# Minibinder mutations against a Bifidobacterium oedipodis nucleotidyltransferase

The target is a nucleotidyltransferase from Bifidobacterium oedipodis.

Target sequence: METQEDQRVDDGMTLTPAPIAQIARPIARANGICQLYLFGSRANGNANPDSDVDFLYSVDQNTNRVTSVREFRQALRDALGTDVDLVRKDYLTEPIENPLAALQRDLFVSNIMSHKVYRILPQEGADNE

Starting binder: SDPSLEQFKAWLKKNDLERVKAQLEILLILYRQAKADGKRYLARFYKPKIEAARKAIAEKEGQ

This is the structural model for those sequences.
């Protein structure tokens, strides 16, 4: 495998999961996000500075807050300095009536579960509120 | 070496031409929606499956 010495410097950050989590966690909390997971190339060590940052998320349904997914994505893009994709965690489990679409969802779940996923929220050891 | 793609390829082999064509139609719809919505991870996820379905159709039609 090629070493990490080939990183791109002018973007300012070759973000690994820990810095991504430190940046994203307070933004997610401010936007009513109760679960947040990093997946994709940033979670797997395959990323370069221009790679998207891919998150699974869920919204706290027990609050009266209205979450704007667009505003949440933009805040993450601004803070991380690269583009962000958000996938609702509910997509992984929600009933899908069309069996053709259900197959593709099941394959998507299989893909996610066969690779590394980093949990950002809830924070391990920090659920003492 | 994406296990989800290999699972789909196995499904393509086991299913008849009509089923495979139906799956390609849904994949194209899902892909276009993902691109229009800026959901690039989903678009990247669907694209190799579209290619695999097209290949399977060509193979079954050439039998």

None of these binders has been made or assayed, and all structures and effects on binding are predictions.

## Binder helix 3

Round 1 introduces Y41F into the binder. Tyr41 packs against the target's Phe39, Asp54 and Phe108, and hydrogen-bonds to Asn111 and, through its backbone, to Asp85. The mutation is expected to enhance affinity and enters the working design. Phe41 keeps the packing and extends it to Asp85, although neither hydrogen bond appears, and the binder's Trp11 gains contact with the target's Leu100. The ring therefore seems to matter more here than the hydroxyl.

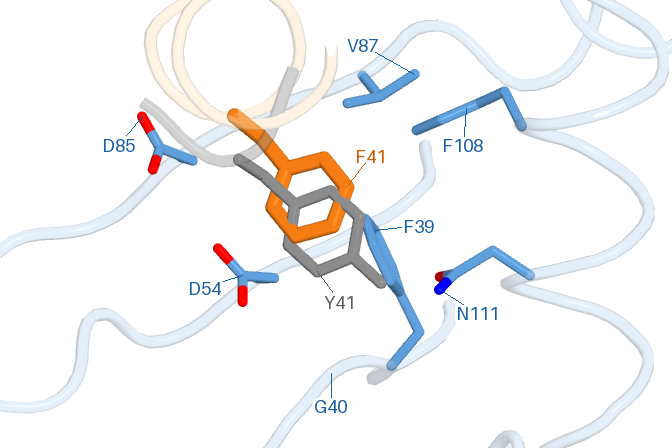
Y41F near the target's Phe39, Asp54, Asp85, Phe108 and Asn111, with the old side chain gray, the new one orange and target residues blue. Here and below, any dashes link polar atoms that lie close in one sampled model; the text goes by what most predictions agree on, which may be fewer bonds.

Round 2 pairs K13R with K49H. Lys13 has no lasting contact with the target, while Lys49 lies against its Leu107. The pair comes out ahead in the prediction, and both mutations are kept. Arg13 also stays clear of the target, but His49 retains Leu107 and adds a hydrogen bond to Gln104. Elsewhere, the binder's Gln23 lets go of Gln104, and Trp11 of Leu100. The new bond may explain the gain, though neither mutation is tried alone.

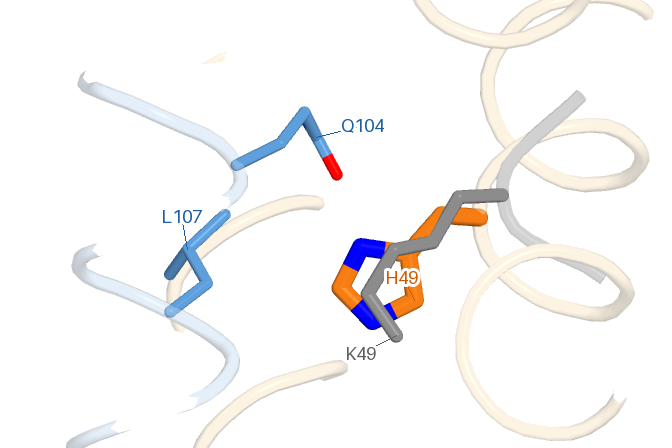
K49H beside the target's Gln104 and Leu107.

## Contacts from helices 2 and 3

Round 3 combines L27Y and R40H. The binder's Leu27 rests on the target's Gln104, and Arg40 forms salt bridges with Asp52 and Asp83 as well as hydrogen bonds with Val84 and Asp85. The variant ranks far worse, and the model cannot place it reliably. Histidine, shorter and mostly uncharged, is probably a poor partner for the aspartates, but the bulk of Tyr27 could also be responsible.

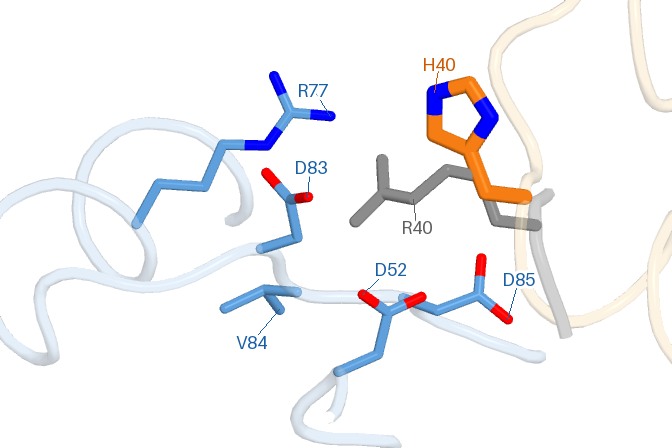
R40H, overlaid on the earlier design's pose, near the target's Asp52, Asp83, Val84 and Asp85.

Round 4 makes I26L, where the binder's isoleucine touches the target's Leu100 and Ala101. Predicted affinity is essentially unchanged, and Ile26 stays. Leucine reaches the same residues, suggesting that this nonpolar patch accepts either branching pattern at this size.

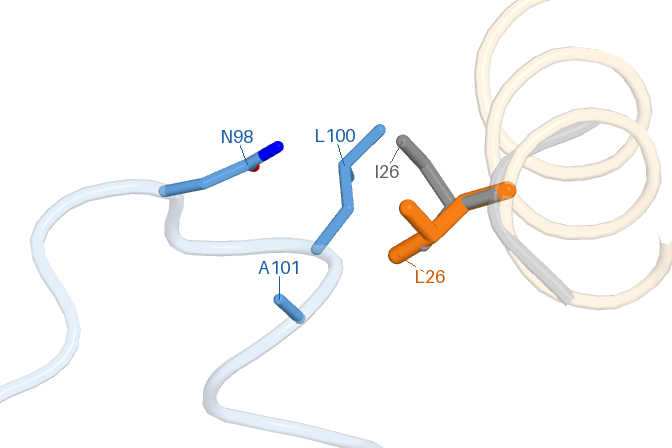
I26L next to the target's Asn98, Leu100 and Ala101.

## The binder's amino terminus

Round 5 tests S4Y. Ser4, early in helix 1, sits against the target's Asn111. The mutation is predicted to be severely damaging and is discarded. No dependable binding arrangement emerges, possibly because a large ring cannot fit where the helix approaches the target so closely.

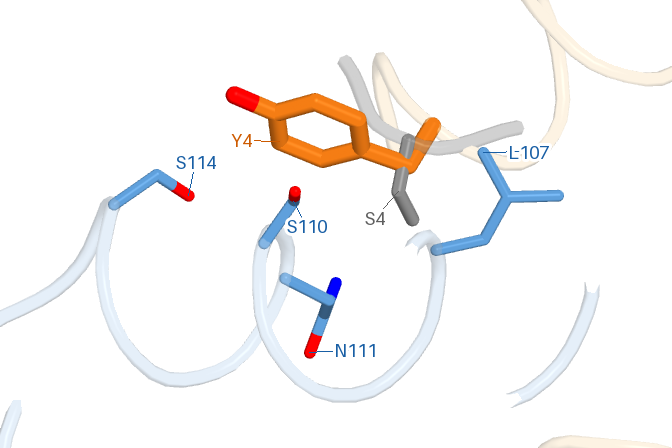
S4Y near the target's Leu107, Ser110, Asn111 and Ser114.

Round 6 applies D2H and S4L. Both original residues meet the target's Asn111, Asp2 by a hydrogen bond and Ser4 by packing. This variant falls far behind in the prediction, with its position on the target uncertain. Crowding at position 4 would fit both this round and the previous one, although loss of the Asp2 bond may contribute.

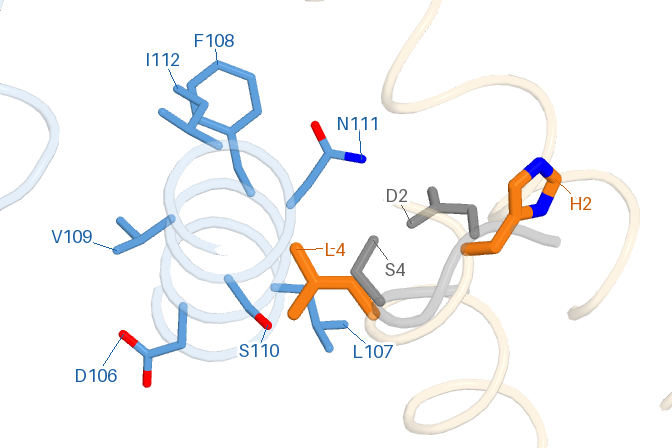
D2H and S4L, overlaid on the earlier design's pose, along the target segment from Asp106 to Ile112.

## Helix 3 and the surface around the target's Phe108

Round 7 introduces L42Q and F45G. The binder's Leu42 contacts the target's Tyr91 and Phe108, and Phe45 covers Leu107, Phe108 and Asn111. Together the mutations are expected to reduce affinity sharply, so neither is kept. The model finds no convincing complex. Both remove nonpolar surface, and glycine also tends to weaken helices, so either could account for the loss.

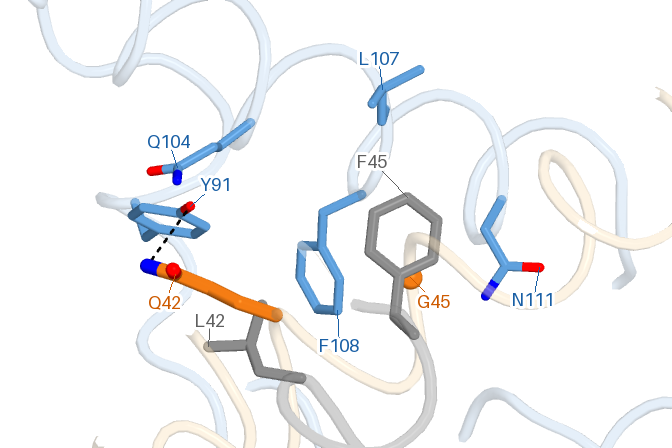
L42Q and F45G facing the target's Tyr91, Leu107, Phe108 and Asn111.

Round 8 combines F41Y with H49N. Phe41 packs against the target's Phe39, Asp54, Asp85 and Phe108, and by now has a backbone hydrogen bond to Asp85. His49 bonds to Gln104 and touches Leu107. The combination is predicted to be advantageous and becomes the working design, which also retains Arg13.

Tyr41 regains the hydrogen bond to Asn111 and keeps the backbone bond, while giving up the packing on Asp85. Asn49 holds Gln104 but no longer touches Leu107. Because the opposite change at position 41 ranks better in round 1, the gain cannot simply be credited to the hydroxyl. Asn49 may be responsible, or the preferred ring may depend on the rest of the sequence.

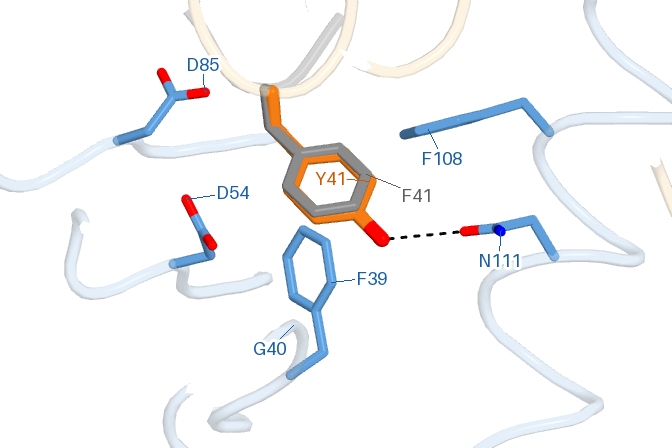
F41Y among the target's Phe39, Asp54, Asp85, Phe108 and Asn111.

## Binder helix 2

Round 9 tries I26F at the contact between Ile26 and the target's Leu100 and Ala101. The mutation is expected to hurt binding, and isoleucine is retained. Phe26 touches the same residues, and the binder's Gln23 gains contact with Leu103, so the contacts do not explain the decline. Since leucine is tolerated, the larger, rigid ring may simply fit less well.

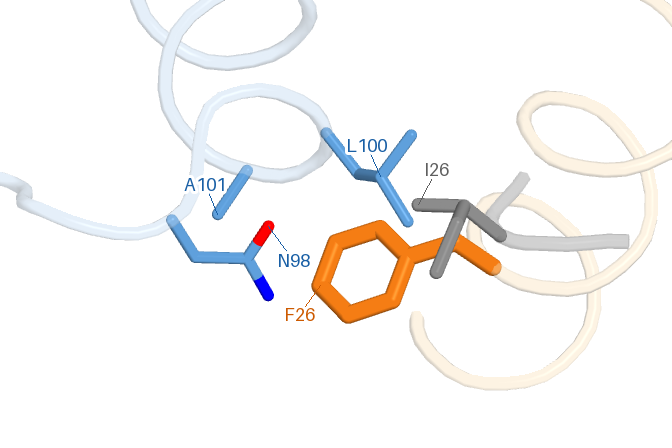
I26F beside the target's Asn98, Leu100 and Ala101.

Round 10 makes E18A, at a binder residue with no persistent target contact. The variant comes out level in the prediction and is not adopted. Ala18 likewise stays away from the target, which probably explains the lack of effect, although the binder's Tyr41 picks up packing against the target's Asp85.

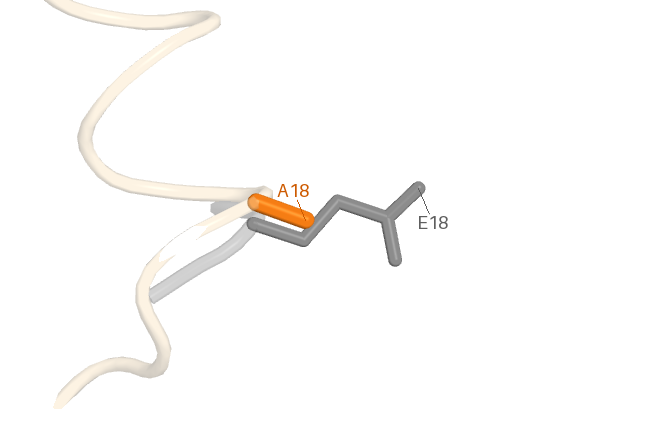
E18A, with no target residue near enough to be drawn.

## Contacts from helices 1 and 3

Round 11 pairs F8L with G38V. The binder's Phe8 lies on the target's Leu103 and Leu107, while Gly38, in a loop, only grazes Asp85. The pair ranks much worse and yields no trustworthy placement. Leucine may cover the target's leucines less fully, or valine may strain a turn that needs glycine's flexibility; the round cannot separate these possibilities.

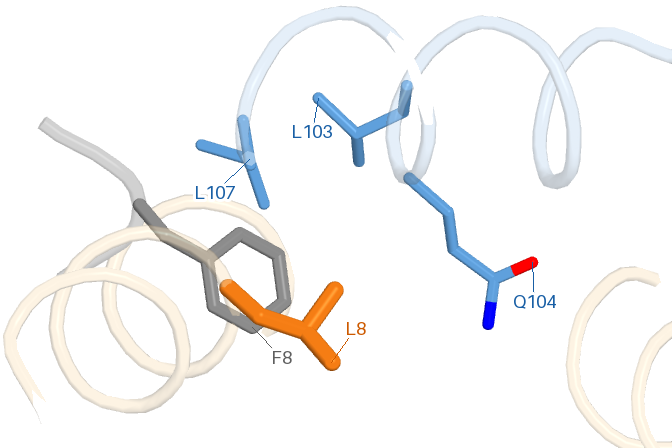
F8L opposite the target's Leu103, Gln104 and Leu107.

Round 12 introduces R40Y and F45M. Arg40 pairs with the target's Asp52 and Asp83 and bonds to Asp85 through its backbone, while Phe45 packs against Leu107, Phe108 and Asn111. A large loss of affinity is expected, and the working design is unchanged. The binder no longer settles in a well-defined position, plausibly because a positive charge and an aromatic contact disappear together.

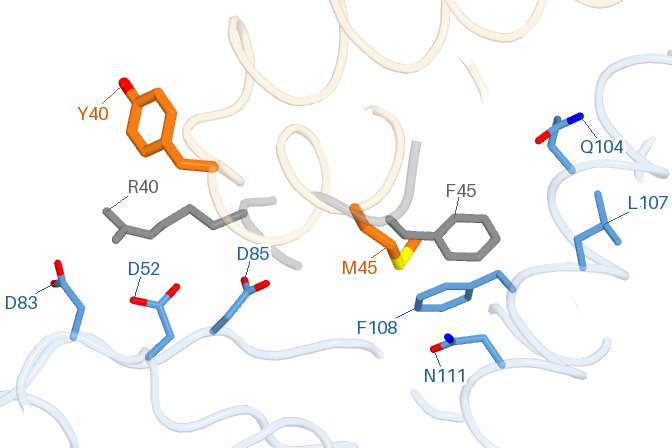
R40Y and F45M, overlaid on the earlier design's pose, near the target's Asp52, Asp83, Leu107 and Phe108.

Round 13 combines F8Y and A22K. Phe8 contacts the target's Leu103 and Leu107, and Ala22 just brushes Leu100. The pair is predicted to be tolerated, without a benefit, and is not carried forward. Tyr8 preserves the packing, and Lys22 remains peripheral. At the target's Leu100, the binder's Trp11 gains packing as Gln23 loses it. Keeping an aromatic ring at position 8 appears sufficient to maintain its contacts.

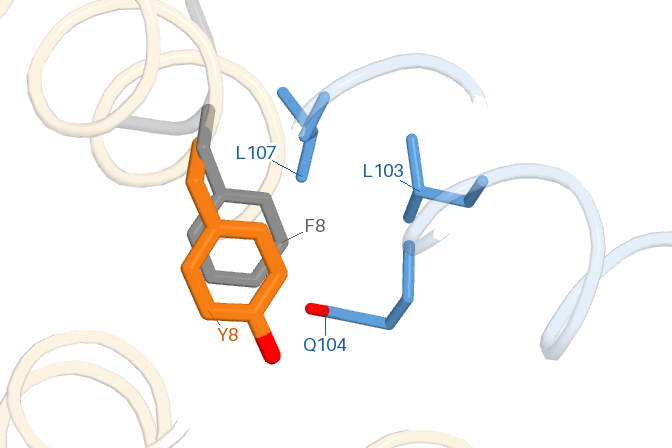
F8Y against the target's Leu103, Gln104 and Leu107.

Round 14 makes F8N alone, again replacing the ring that rests on the target's Leu103 and Leu107. It comes out far behind in the prediction, without a reliable bound structure. A small polar amide probably cannot bury these leucines. Of the variants at this position, only the one that keeps a ring holds its rank.

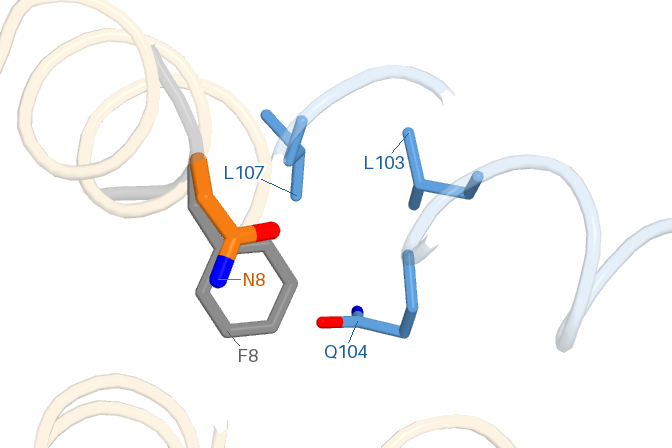
F8N, overlaid on the earlier design's pose, by the target's Leu103, Gln104 and Leu107.

Round 15 isolates F45M, where the binder's ring meets the target's Leu107, Phe108 and Asn111. This single mutation is expected to hurt binding badly, and the modelled complex is uncertain. Methionine is hydrophobic but narrow and flexible, so the site seems to need the broad, rigid face of a ring. That reading also fits the Gly45 variant of round 7.

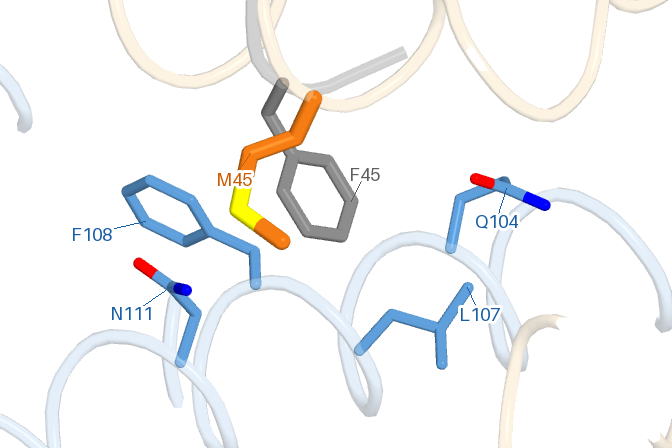
F45M near the target's Gln104, Leu107, Phe108 and Asn111.

Round 16 isolates R40Y, replacing the arginine that bridges to the target's Asp52 and Asp83 and bonds to Asp85. The mutation is predicted to be strongly damaging, and Arg40 stays. Tyr40 makes only glancing contact with the target's Arg73 and Asp85, the salt bridges are gone, and the binder's Phe8 loses Leu103. The acidic patch apparently needs a positive partner, consistent with the His40 variant of round 3. Each mutation of round 12 is thus enough by itself to cause a large predicted loss.

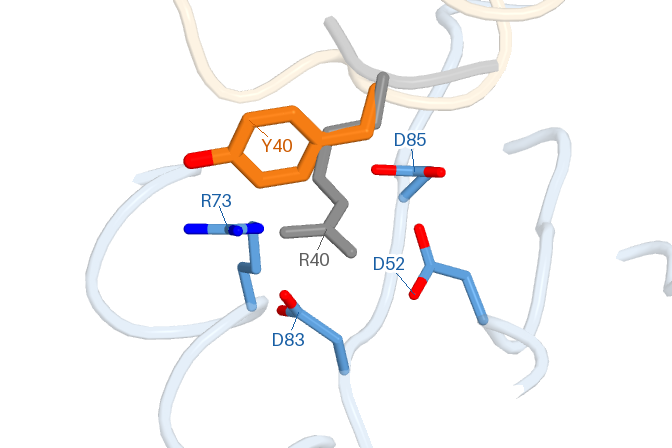
R40Y with the target's Asp52, Arg73, Asp83 and Asp85.

## Helix 2 at the target's Gln104

Round 17 tests L27R, where the binder's leucine packs against the target's Gln104. The variant ranks far worse and is dropped, with no clear placement on the target. This position may be too enclosed for a long, charged side chain. Limited room would also fit the Tyr27 variant of round 3, although that one carries a second mutation.

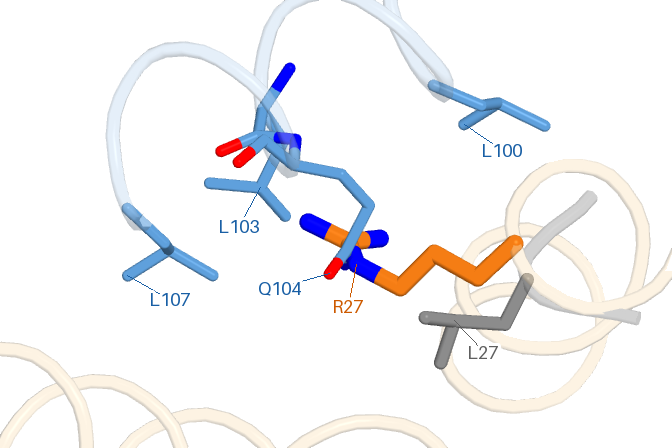
L27R, overlaid on the earlier design's pose, near the target's Leu100, Leu103, Gln104 and Leu107.

## The design and its interface

The best design comes from round 8. It ranks far better than the starting binder, and its interface is predicted with confidence. Because position 41 returns to tyrosine, the only net mutations are K13R and K49N.

Final binder: SDPSLEQFKAWLRKNDLERVKAQLEILLILYRQAKADGKRYLARFYKPNIEAARKAIAEKEGQ

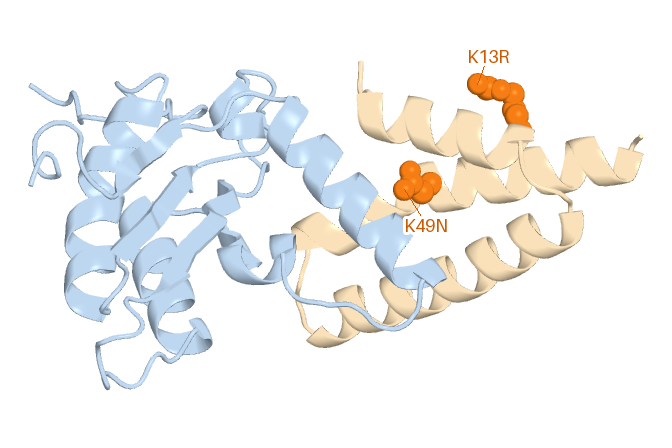
The final complex, with the target pale blue, the binder pale orange and the side chains that differ from the start shown as orange spheres.

The predictions favor a binder that covers the target's helical surface from Leu100 to Asn111 and supplies positive charge to the nearby aspartates. On the binder, this means an aromatic ring at position 8 over the target's Leu103 and Leu107, phenylalanine at 45 over Leu107 and Phe108, and tyrosine or phenylalanine at 41 against Phe39 and Phe108. Arginine is preferred at 40, facing Asp52 and Asp83. The binder's Arg44 also pairs with Asp52 and Asp54, though it is never varied.

Around this core, the predictions favor isoleucine or leucine at binder position 26, leucine at 27 and a small residue such as serine at 4. Both improved variants at 49 carry a side chain that hydrogen-bonds to the target's Gln104, though each comes with another mutation. The changes to avoid are removing the ring at 8 or 45, neutralizing position 40, enlarging 4 or 26, and placing arginine at 27.